Interviewer: The target is a Tnp1/En/Spm transposase from Mesangiospermae, possibly a single domain of it: MGREVTISKLAFLQSRDKHVLQLEEQHTDMRSRIKHLESLVHKLIGHHESVNKNSKKKCNLLDFSGSGKIVAEGHWSSSDPVELVHFVPLGLNATRVWVDIPRVPNASLWMPTSELHCIEDAIGTTIAWPSDKVVML

The starting nanobody, numbered sequentially along its chain, is: QVKLEESGGGLVQAGRSLRLSCAASEHFSSFELMGWFRQAPGKERESVAVINIIGSSTSYADSVKGRFTISRDNAKKTLYLQMNSLKPEDTAVYYCAAETYSPDSKTSWGQGTQVTVSS

Structure prediction before any mutation:
Amino acid sequence: MGREVTISKLAFLQSRDKHVLQLEEQHTDMRSRIKHLESLVHKLIGHHESVNKNSKKKCNLLDFSGSGKIVAEGHWSSSDPVELVHFVPLGLNATRVWVDIPRVPNASLWMPTSELHCIEDAIGTTIAWPSDKVVML
Amino acid sequence: QVKLEESGGGLVQAGRSLRLSCAASEHFSSFELMGWFRQAPGKERESVAVINIIGSSTSYADSVKGRFTISRDNAKKTLYLQMNSLKPEDTAVYYCAAETYSPDSKTSWGQGTQVTVSS
């Protein structure tokens, strides 16, 4: 019984075991990625529900160039100058706002980052906006 | 509350290298940004290196570009700062920092680790 394992059969069994290990590693990686995405979705949903419960913080973002155009709808977060927005101090005359709905998706950000260049990029995160261009509802 | 713990600081000769580690209490999917700051005696705390968790894009202060590298290991929940070609000007307390996806989130800070670069 055990003596019937040939070199060819042993090589096949070892190859199968390696393939199983590779699939298990891929499965583990996929599970980790799914949990990561689920965590992000839960945080976005929780934020959205919290924002809906506090309608007094709703605001519109006006184009900072002075056109008067509403470029986004969002929620007021902070006006504390020492608070960080993407690791940059907010500073004076600026408001930290959470972006909910783009109205002009390609409108430029006042304070762009390497990841965030326009309103569309900022959906679901905070940005700094000129306080005089934040209109509370 | 997020807990961040830095390690790897110490005394090192100019021109040498050091690697800092920051262990996080949560999986990195909880964070939008992580980064390293430093504060030298009598100076304000300054940004050194930042990594965006989702896109893995990085940015660096001009004074450290080409010498420092930020990286992470998601499985170990650890952020790294590889510091090469160290200069006396790099002497500071180094802090790990994180920001979460929340309009009410405050920046989380570690306790800091001292790096001293001697000539």

Designer: All the structures and binding effects here come from computation, not measurement.

Interviewer: The first design is G35R/D104E. Gly35 in CDR1 grazes the target's Phe87, and Asp104 in CDR3 grazes its Arg96. What happens?

Designer: It is far inferior by the score, with no reliable binding arrangement. Arginine may not fit where glycine sat, though the pair cannot be separated. The starting sequence remains the template, the best design so far.

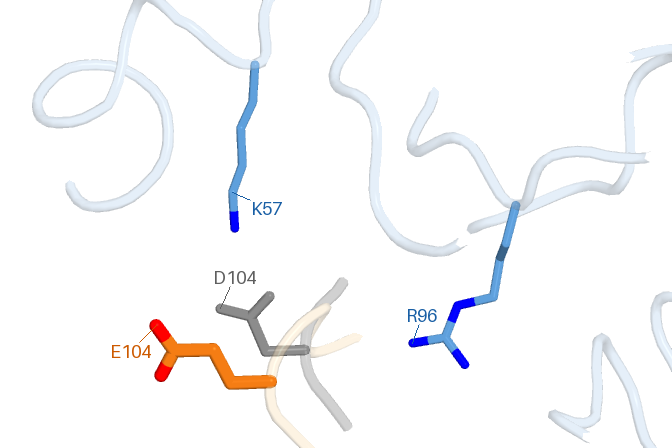
D104E overlaid on the earlier pose near target Lys57 and Arg96, with old side chains gray, new ones orange and target residues blue. Dashes in these pictures mark polar contacts in a single prediction; the text goes by what most predictions agree on, which may be fewer bonds.

Interviewer: What about S102M? This CDR3 serine lightly touches the target's Trp98 and Thr126.

Designer: That is a large predicted loss, leaving no dependable pose. The position probably lacks room for a long side chain, so serine stays.

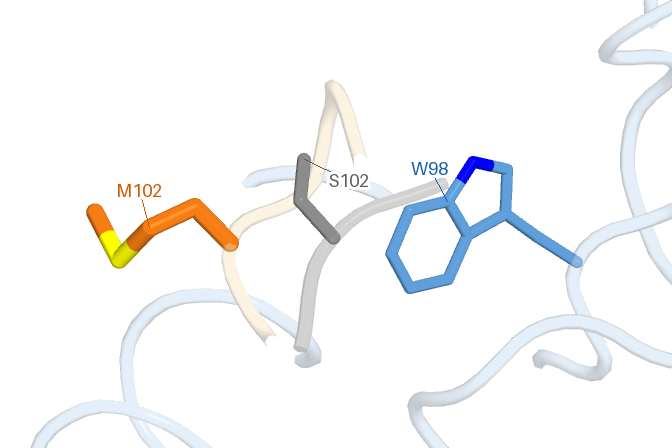
S102M beside target Trp98.

Interviewer: E32R reverses a charge in CDR1, where Glu32 hydrogen-bonds to the target's Thr125.

Designer: It is predicted to boost binding and becomes the template. Arg32 only brushes the target's His86, Gly124 and Thr125. The binder's Glu99 gains a hydrogen bond to His86, while CDR3 loses backbone bonds to the target's Ser77 and Arg96. These contacts do not clearly explain the gain.

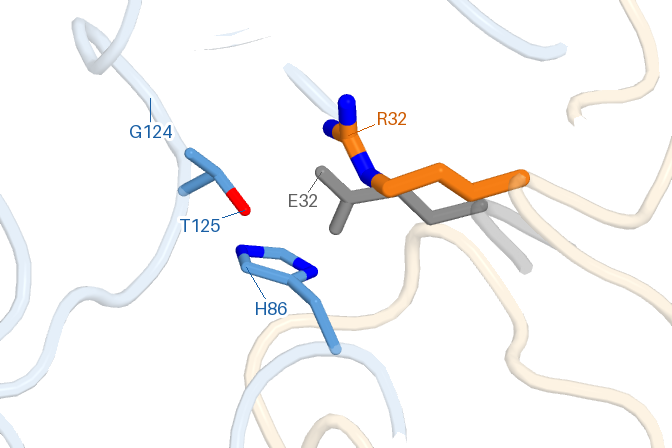
E32R with target His86, Gly124 and Thr125.

Interviewer: And V50L/P103V? Val50 in CDR2 rests against the target's Phe87. Pro103 in CDR3 lies on its Trp98 and bonds to it through the backbone.

Designer: This is expected to be a much weaker binder, and its placement is uncertain. Leucine might crowd Phe87, or branched valine might distort CDR3. Neither is kept.

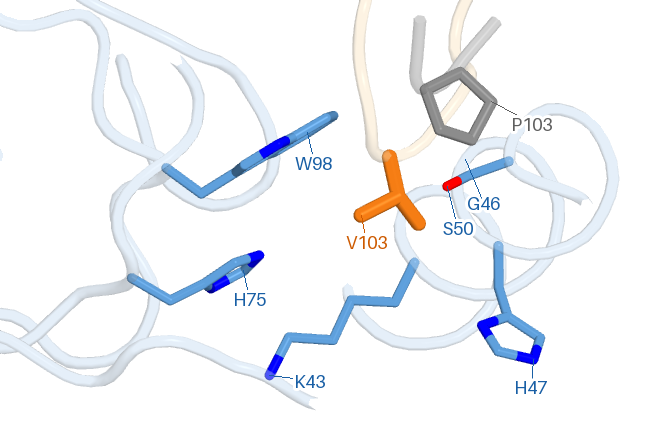
P103V among target Lys43, Gly46, His47, Ser50, His75 and Trp98.

Interviewer: Next is G55R/Y101L/P103L/S105P. Gly55 in CDR2 has no steady contact. In CDR3, Tyr101 leans on the target's Leu40 and Lys43, Pro103 sits on its Trp98, and Ser105 skims its Arg96, Trp98 and Thr126.

Designer: Together they are predicted to stabilize the complex, and all enter the template. Arg55 hydrogen-bonds to the backbone of the target's Asp121, and Leu101 grazes its Gly124. Leu103 nestles against the target's His47, Val51 and Trp98, with a backbone bond to Ser77, while Pro105 rests on Arg96 and Thr126. Broader nonpolar contact and a stiffer loop may help, but no single substitution can take the credit.

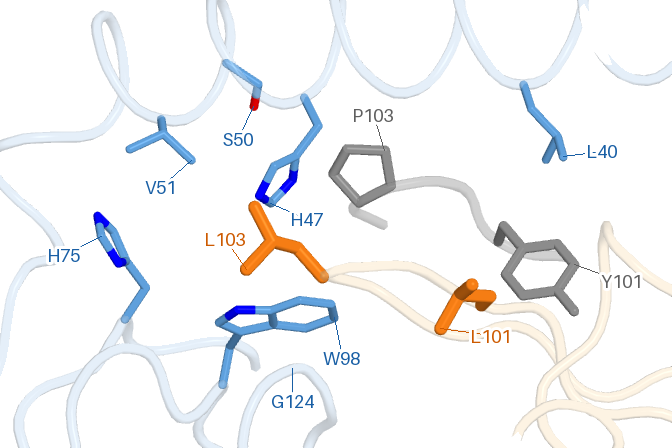
P103L and Y101L with target Leu40, His47, Ser50, Val51, His75, Trp98 and Gly124.

Interviewer: How does P105M fare, replacing that proline against the target's Arg96 and Thr126?

Designer: It is predicted to diminish binding sharply, and no convincing pose emerges. Serine and proline both allow a modelled complex, so methionine is probably too long for this spot on the target's strands. Proline stays.

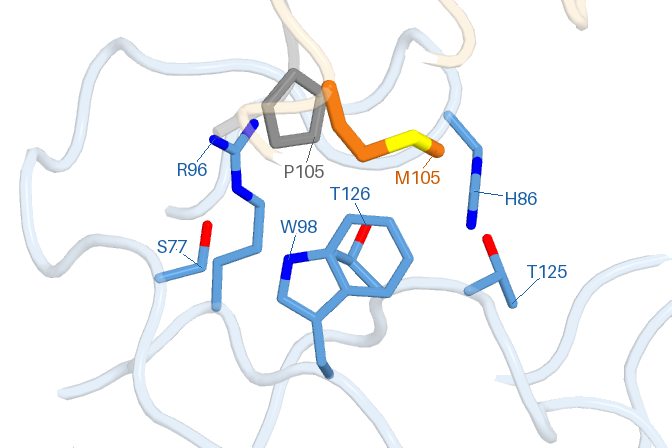
P105M near target Ser77, His86, Arg96, Trp98, Thr125 and Thr126.

Interviewer: Take G35L/S57E. Gly35 still grazes the target's Phe87, and Ser57 in CDR2 hydrogen-bonds to its Glu115.

Designer: The result is a large predicted loss, without a trustworthy pose, and the template stands. Glu57 would face another negative charge. Both designs that enlarge Gly35 also fare badly, suggesting tight space, although neither changes it alone.

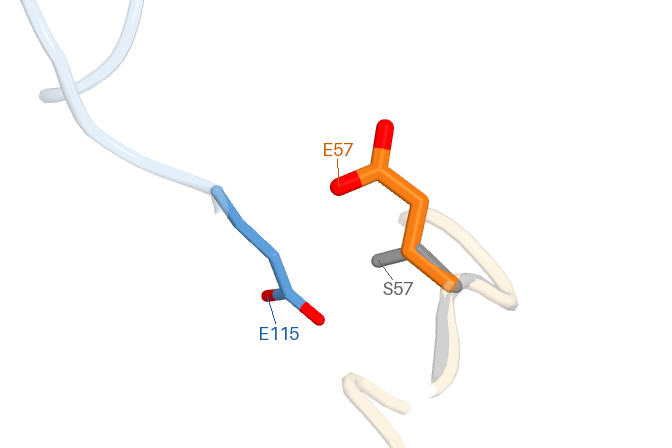
S57E overlaid on the earlier pose beside target Glu115.

Interviewer: What does S59D do? Ser59 in CDR2 just reaches the target's Ser114.

Designer: It is about level by the score and is not adopted. Asp59 hydrogen-bonds to Ser114, and the binder's Arg32 gains a salt bridge with the target's Glu115. Such polar contacts may only repay the cost of displacing water.

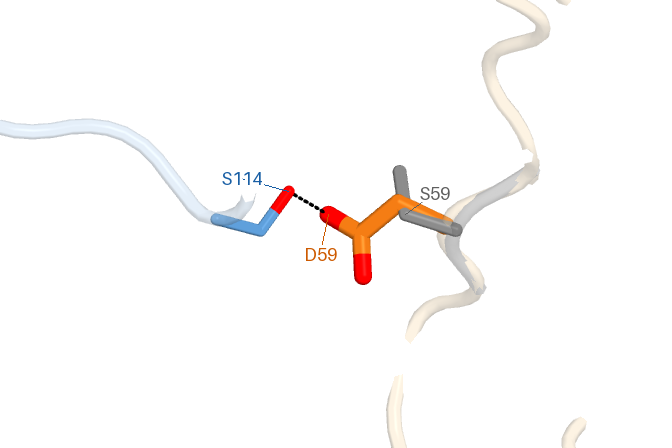
S59D beside target Ser114, with the old binder overlaid on the new pose.

Interviewer: Consider R55Q/T107Q. Arg55 bonds to the backbone of the target's Asp121, and Thr107 in CDR3 sits against its Leu84 and Phe87.

Designer: The pair is predicted to destabilize the complex greatly, leaving its arrangement unresolved. Removing a positive charge near an acidic residue could hurt, as could putting a longer polar side chain on a hydrophobic patch. Both are set aside.

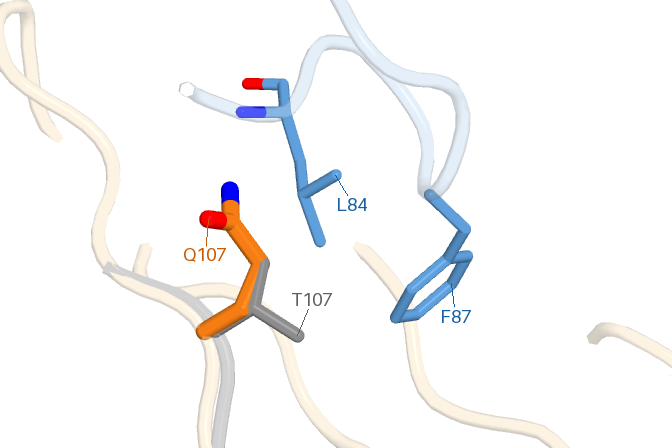
T107Q overlaid on the earlier pose near target Leu84 and Phe87.

Interviewer: S30R/R32A changes CDR1. Ser30 hydrogen-bonds to the target's Lys43, while Arg32 now bonds to its His86 and Thr125.

Designer: This is superior by the score and becomes the template. Neither new residue holds a steady contact, but the pose shifts. The binder's Arg55 forms a salt bridge with the target's Asp121, Glu99 settles against His86, and Leu101 meets Trp98. Meanwhile the binder's Asn52 and Ser57 lose their bonds to Glu115, and Leu103 leaves His47. The benefit seems to come indirectly, from that repositioning.

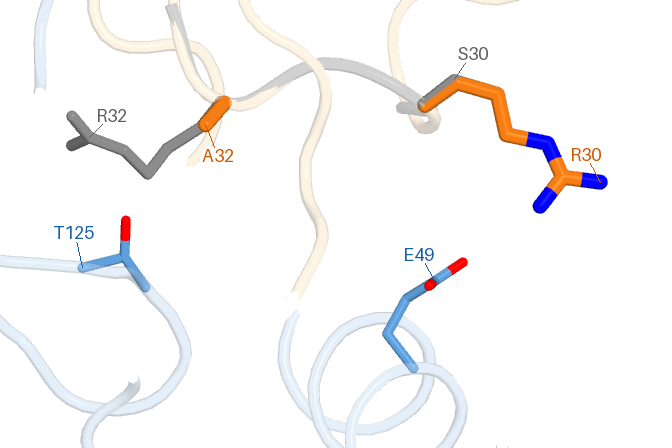
R32A and S30R with target Glu49 and Thr125, the old binder overlaid on the new pose.

Interviewer: And L33Y? Leu33 in CDR1 lies against the target's His86 and Phe87.

Designer: It is expected to be a stronger binder, so Tyr33 joins the template. It keeps those contacts and also touches and hydrogen-bonds to the target's Glu115. The binder's Ser57 regains its bond to Glu115, and Glu99 bonds to His86. Tyrosine probably suits this mixed surface, offering a ring to the aromatic residues and a hydroxyl to the acid.

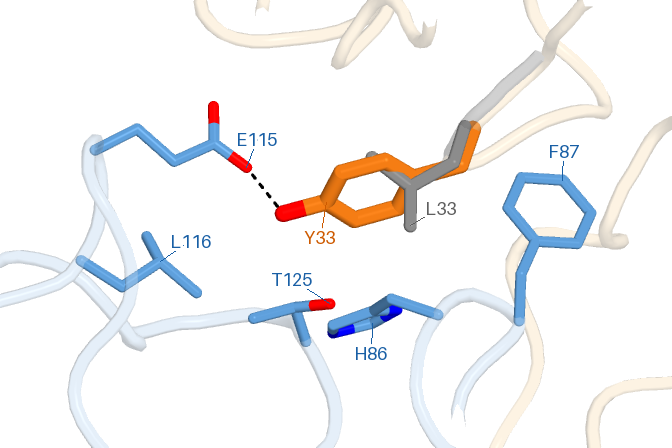
L33Y among target His86, Phe87, Glu115, Leu116 and Thr125.

Interviewer: What about S29D, at a CDR1 serine with no steady partner?

Designer: Predicted binding is essentially unchanged, and serine stays. Asp29 makes a salt bridge with the target's Lys43, but the binder's Ile54 loses contact with the target's His42. The two may cancel.

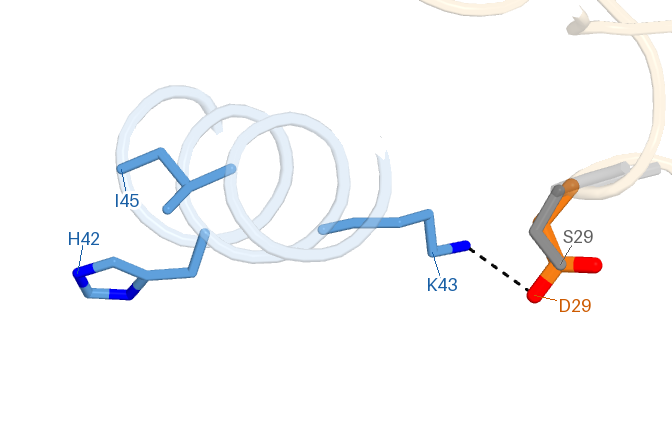
S29D near target His42, Lys43 and Ile45.

Interviewer: L103P restores the original proline. Leu103 now touches the target's Ser50, Lys53, His75 and Trp98, with a backbone bond to Ser77.

Designer: The score shows no real difference, so leucine remains. Proline keeps Ser50, Trp98 and the Ser77 bond, suggesting that leucine's extra reach adds little in this template.

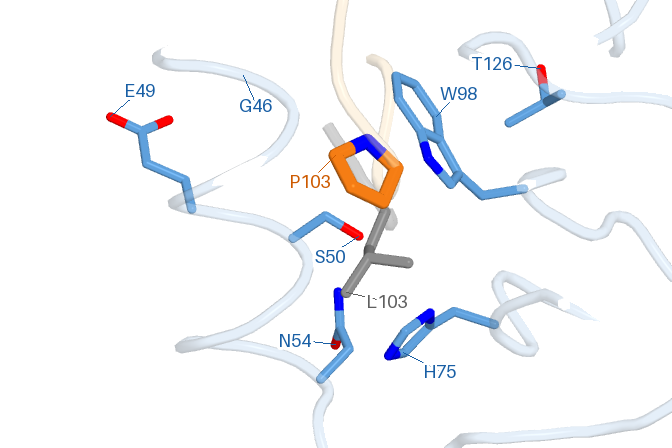
L103P with target Gly46, Glu49, Ser50, Asn54, His75, Trp98 and Thr126.

Interviewer: How about I54V/S102A? Ile54 in CDR2 rests on the target's His42, and Ser102 brushes its Lys53, Trp98 and Thr126.

Designer: The predicted effect is neutral, and the template is unchanged. Val54 still meets His42, now joined by the binder's Ser29 and Ile53. Ala102 skims the target's Glu49, Trp98 and Thr126. Given the methionine result, small size seems to matter more at 102 than a hydroxyl.

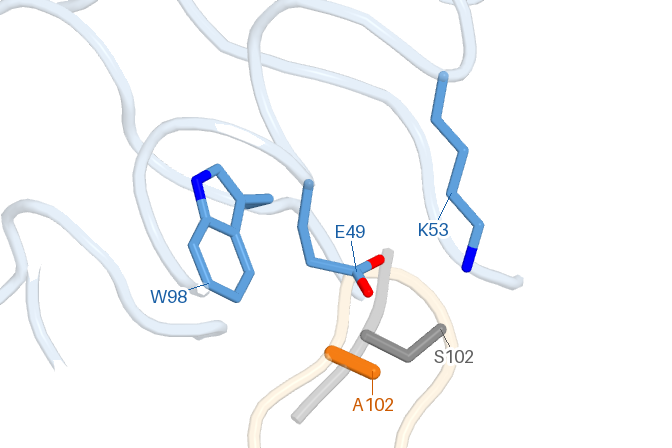
S102A near target Glu49, Lys53 and Trp98.

Interviewer: Then Y33L/R55N/S57T/L103W. Tyr33, Arg55 and Ser57 all bond to the target's Glu115, Arg55 also pairs with its Asp121, and Leu103 sits against its Trp98 and neighbors.

Designer: This is a predicted loss and is not kept. Leu33 retains His86 and Phe87 but gives up Glu115, which Asn55 only grazes, and the salt bridge disappears. Thr57 keeps its hydrogen bond. Trp103 touches the target's Lys53, Ser77 and Trp98. The thinner polar network is a plausible cause, consistent with the gain from L33Y alone, though the other substitutions may contribute.

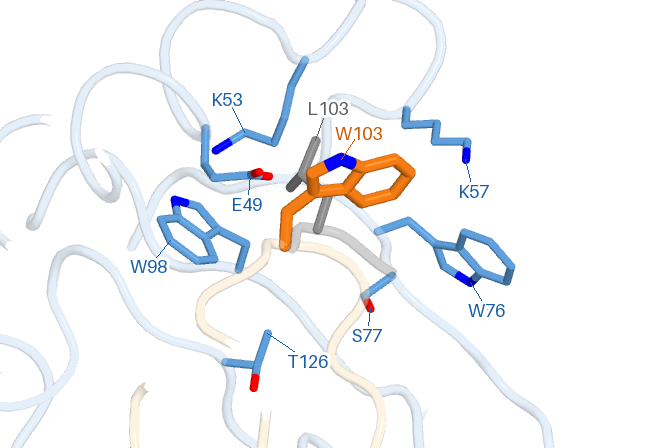
L103W among target Glu49, Lys53, Lys57, Trp76, Ser77, Trp98 and Thr126.

Interviewer: Which design is best overall?

Designer: The template carrying S30R/E32A/L33Y/G55R/Y101L/P103L/S105P, far superior to the start by the score and with a confidently modelled interface: QVKLEESGGGLVQAGRSLRLSCAASEHFSRFAYMGWFRQAPGKERESVAVINIIRSSTSYADSVKGRFTISRDNAKKTLYLQMNSLKPEDTAVYYCAAETLSLDPKTSWGQGTQVTVSS

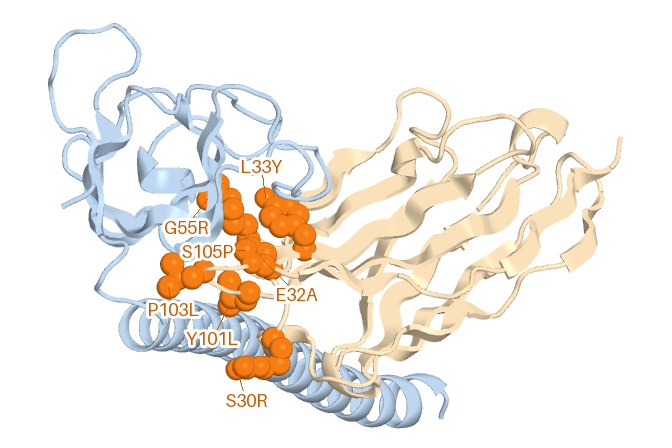
The final complex, with the target pale blue, the binder pale orange and side chains that differ from the start as orange spheres.

Interviewer: What does this target want from a binder?

Designer: The predictions favor a close fit around the target's loop bearing Leu84, His86 and Phe87. The binder supplies aromatic Tyr33 and Phe37, compact Val50, Ala97 and Thr107, and Glu99 to hydrogen-bond with His86. The target's acidic Glu115 and Asp121 suit hydrogen-bond donors at binder positions 33, 52 and 57, and arginine at 55.

Around the target's Trp98 and Arg96, they favor leucine at binder position 101, leucine or proline at 103, aspartate at 104 to pair with Arg96, and proline at 105. Isoleucine or valine at 54 covers the target's His42.

Avoid long side chains at 102 and 105. Bulk at 35, an acid at 57, and the V50L/P103V and R55Q/T107Q pairs also look unfavorable, though that evidence comes only from combined substitutions. Extra polar contacts from 29 or 59 bring no predicted benefit.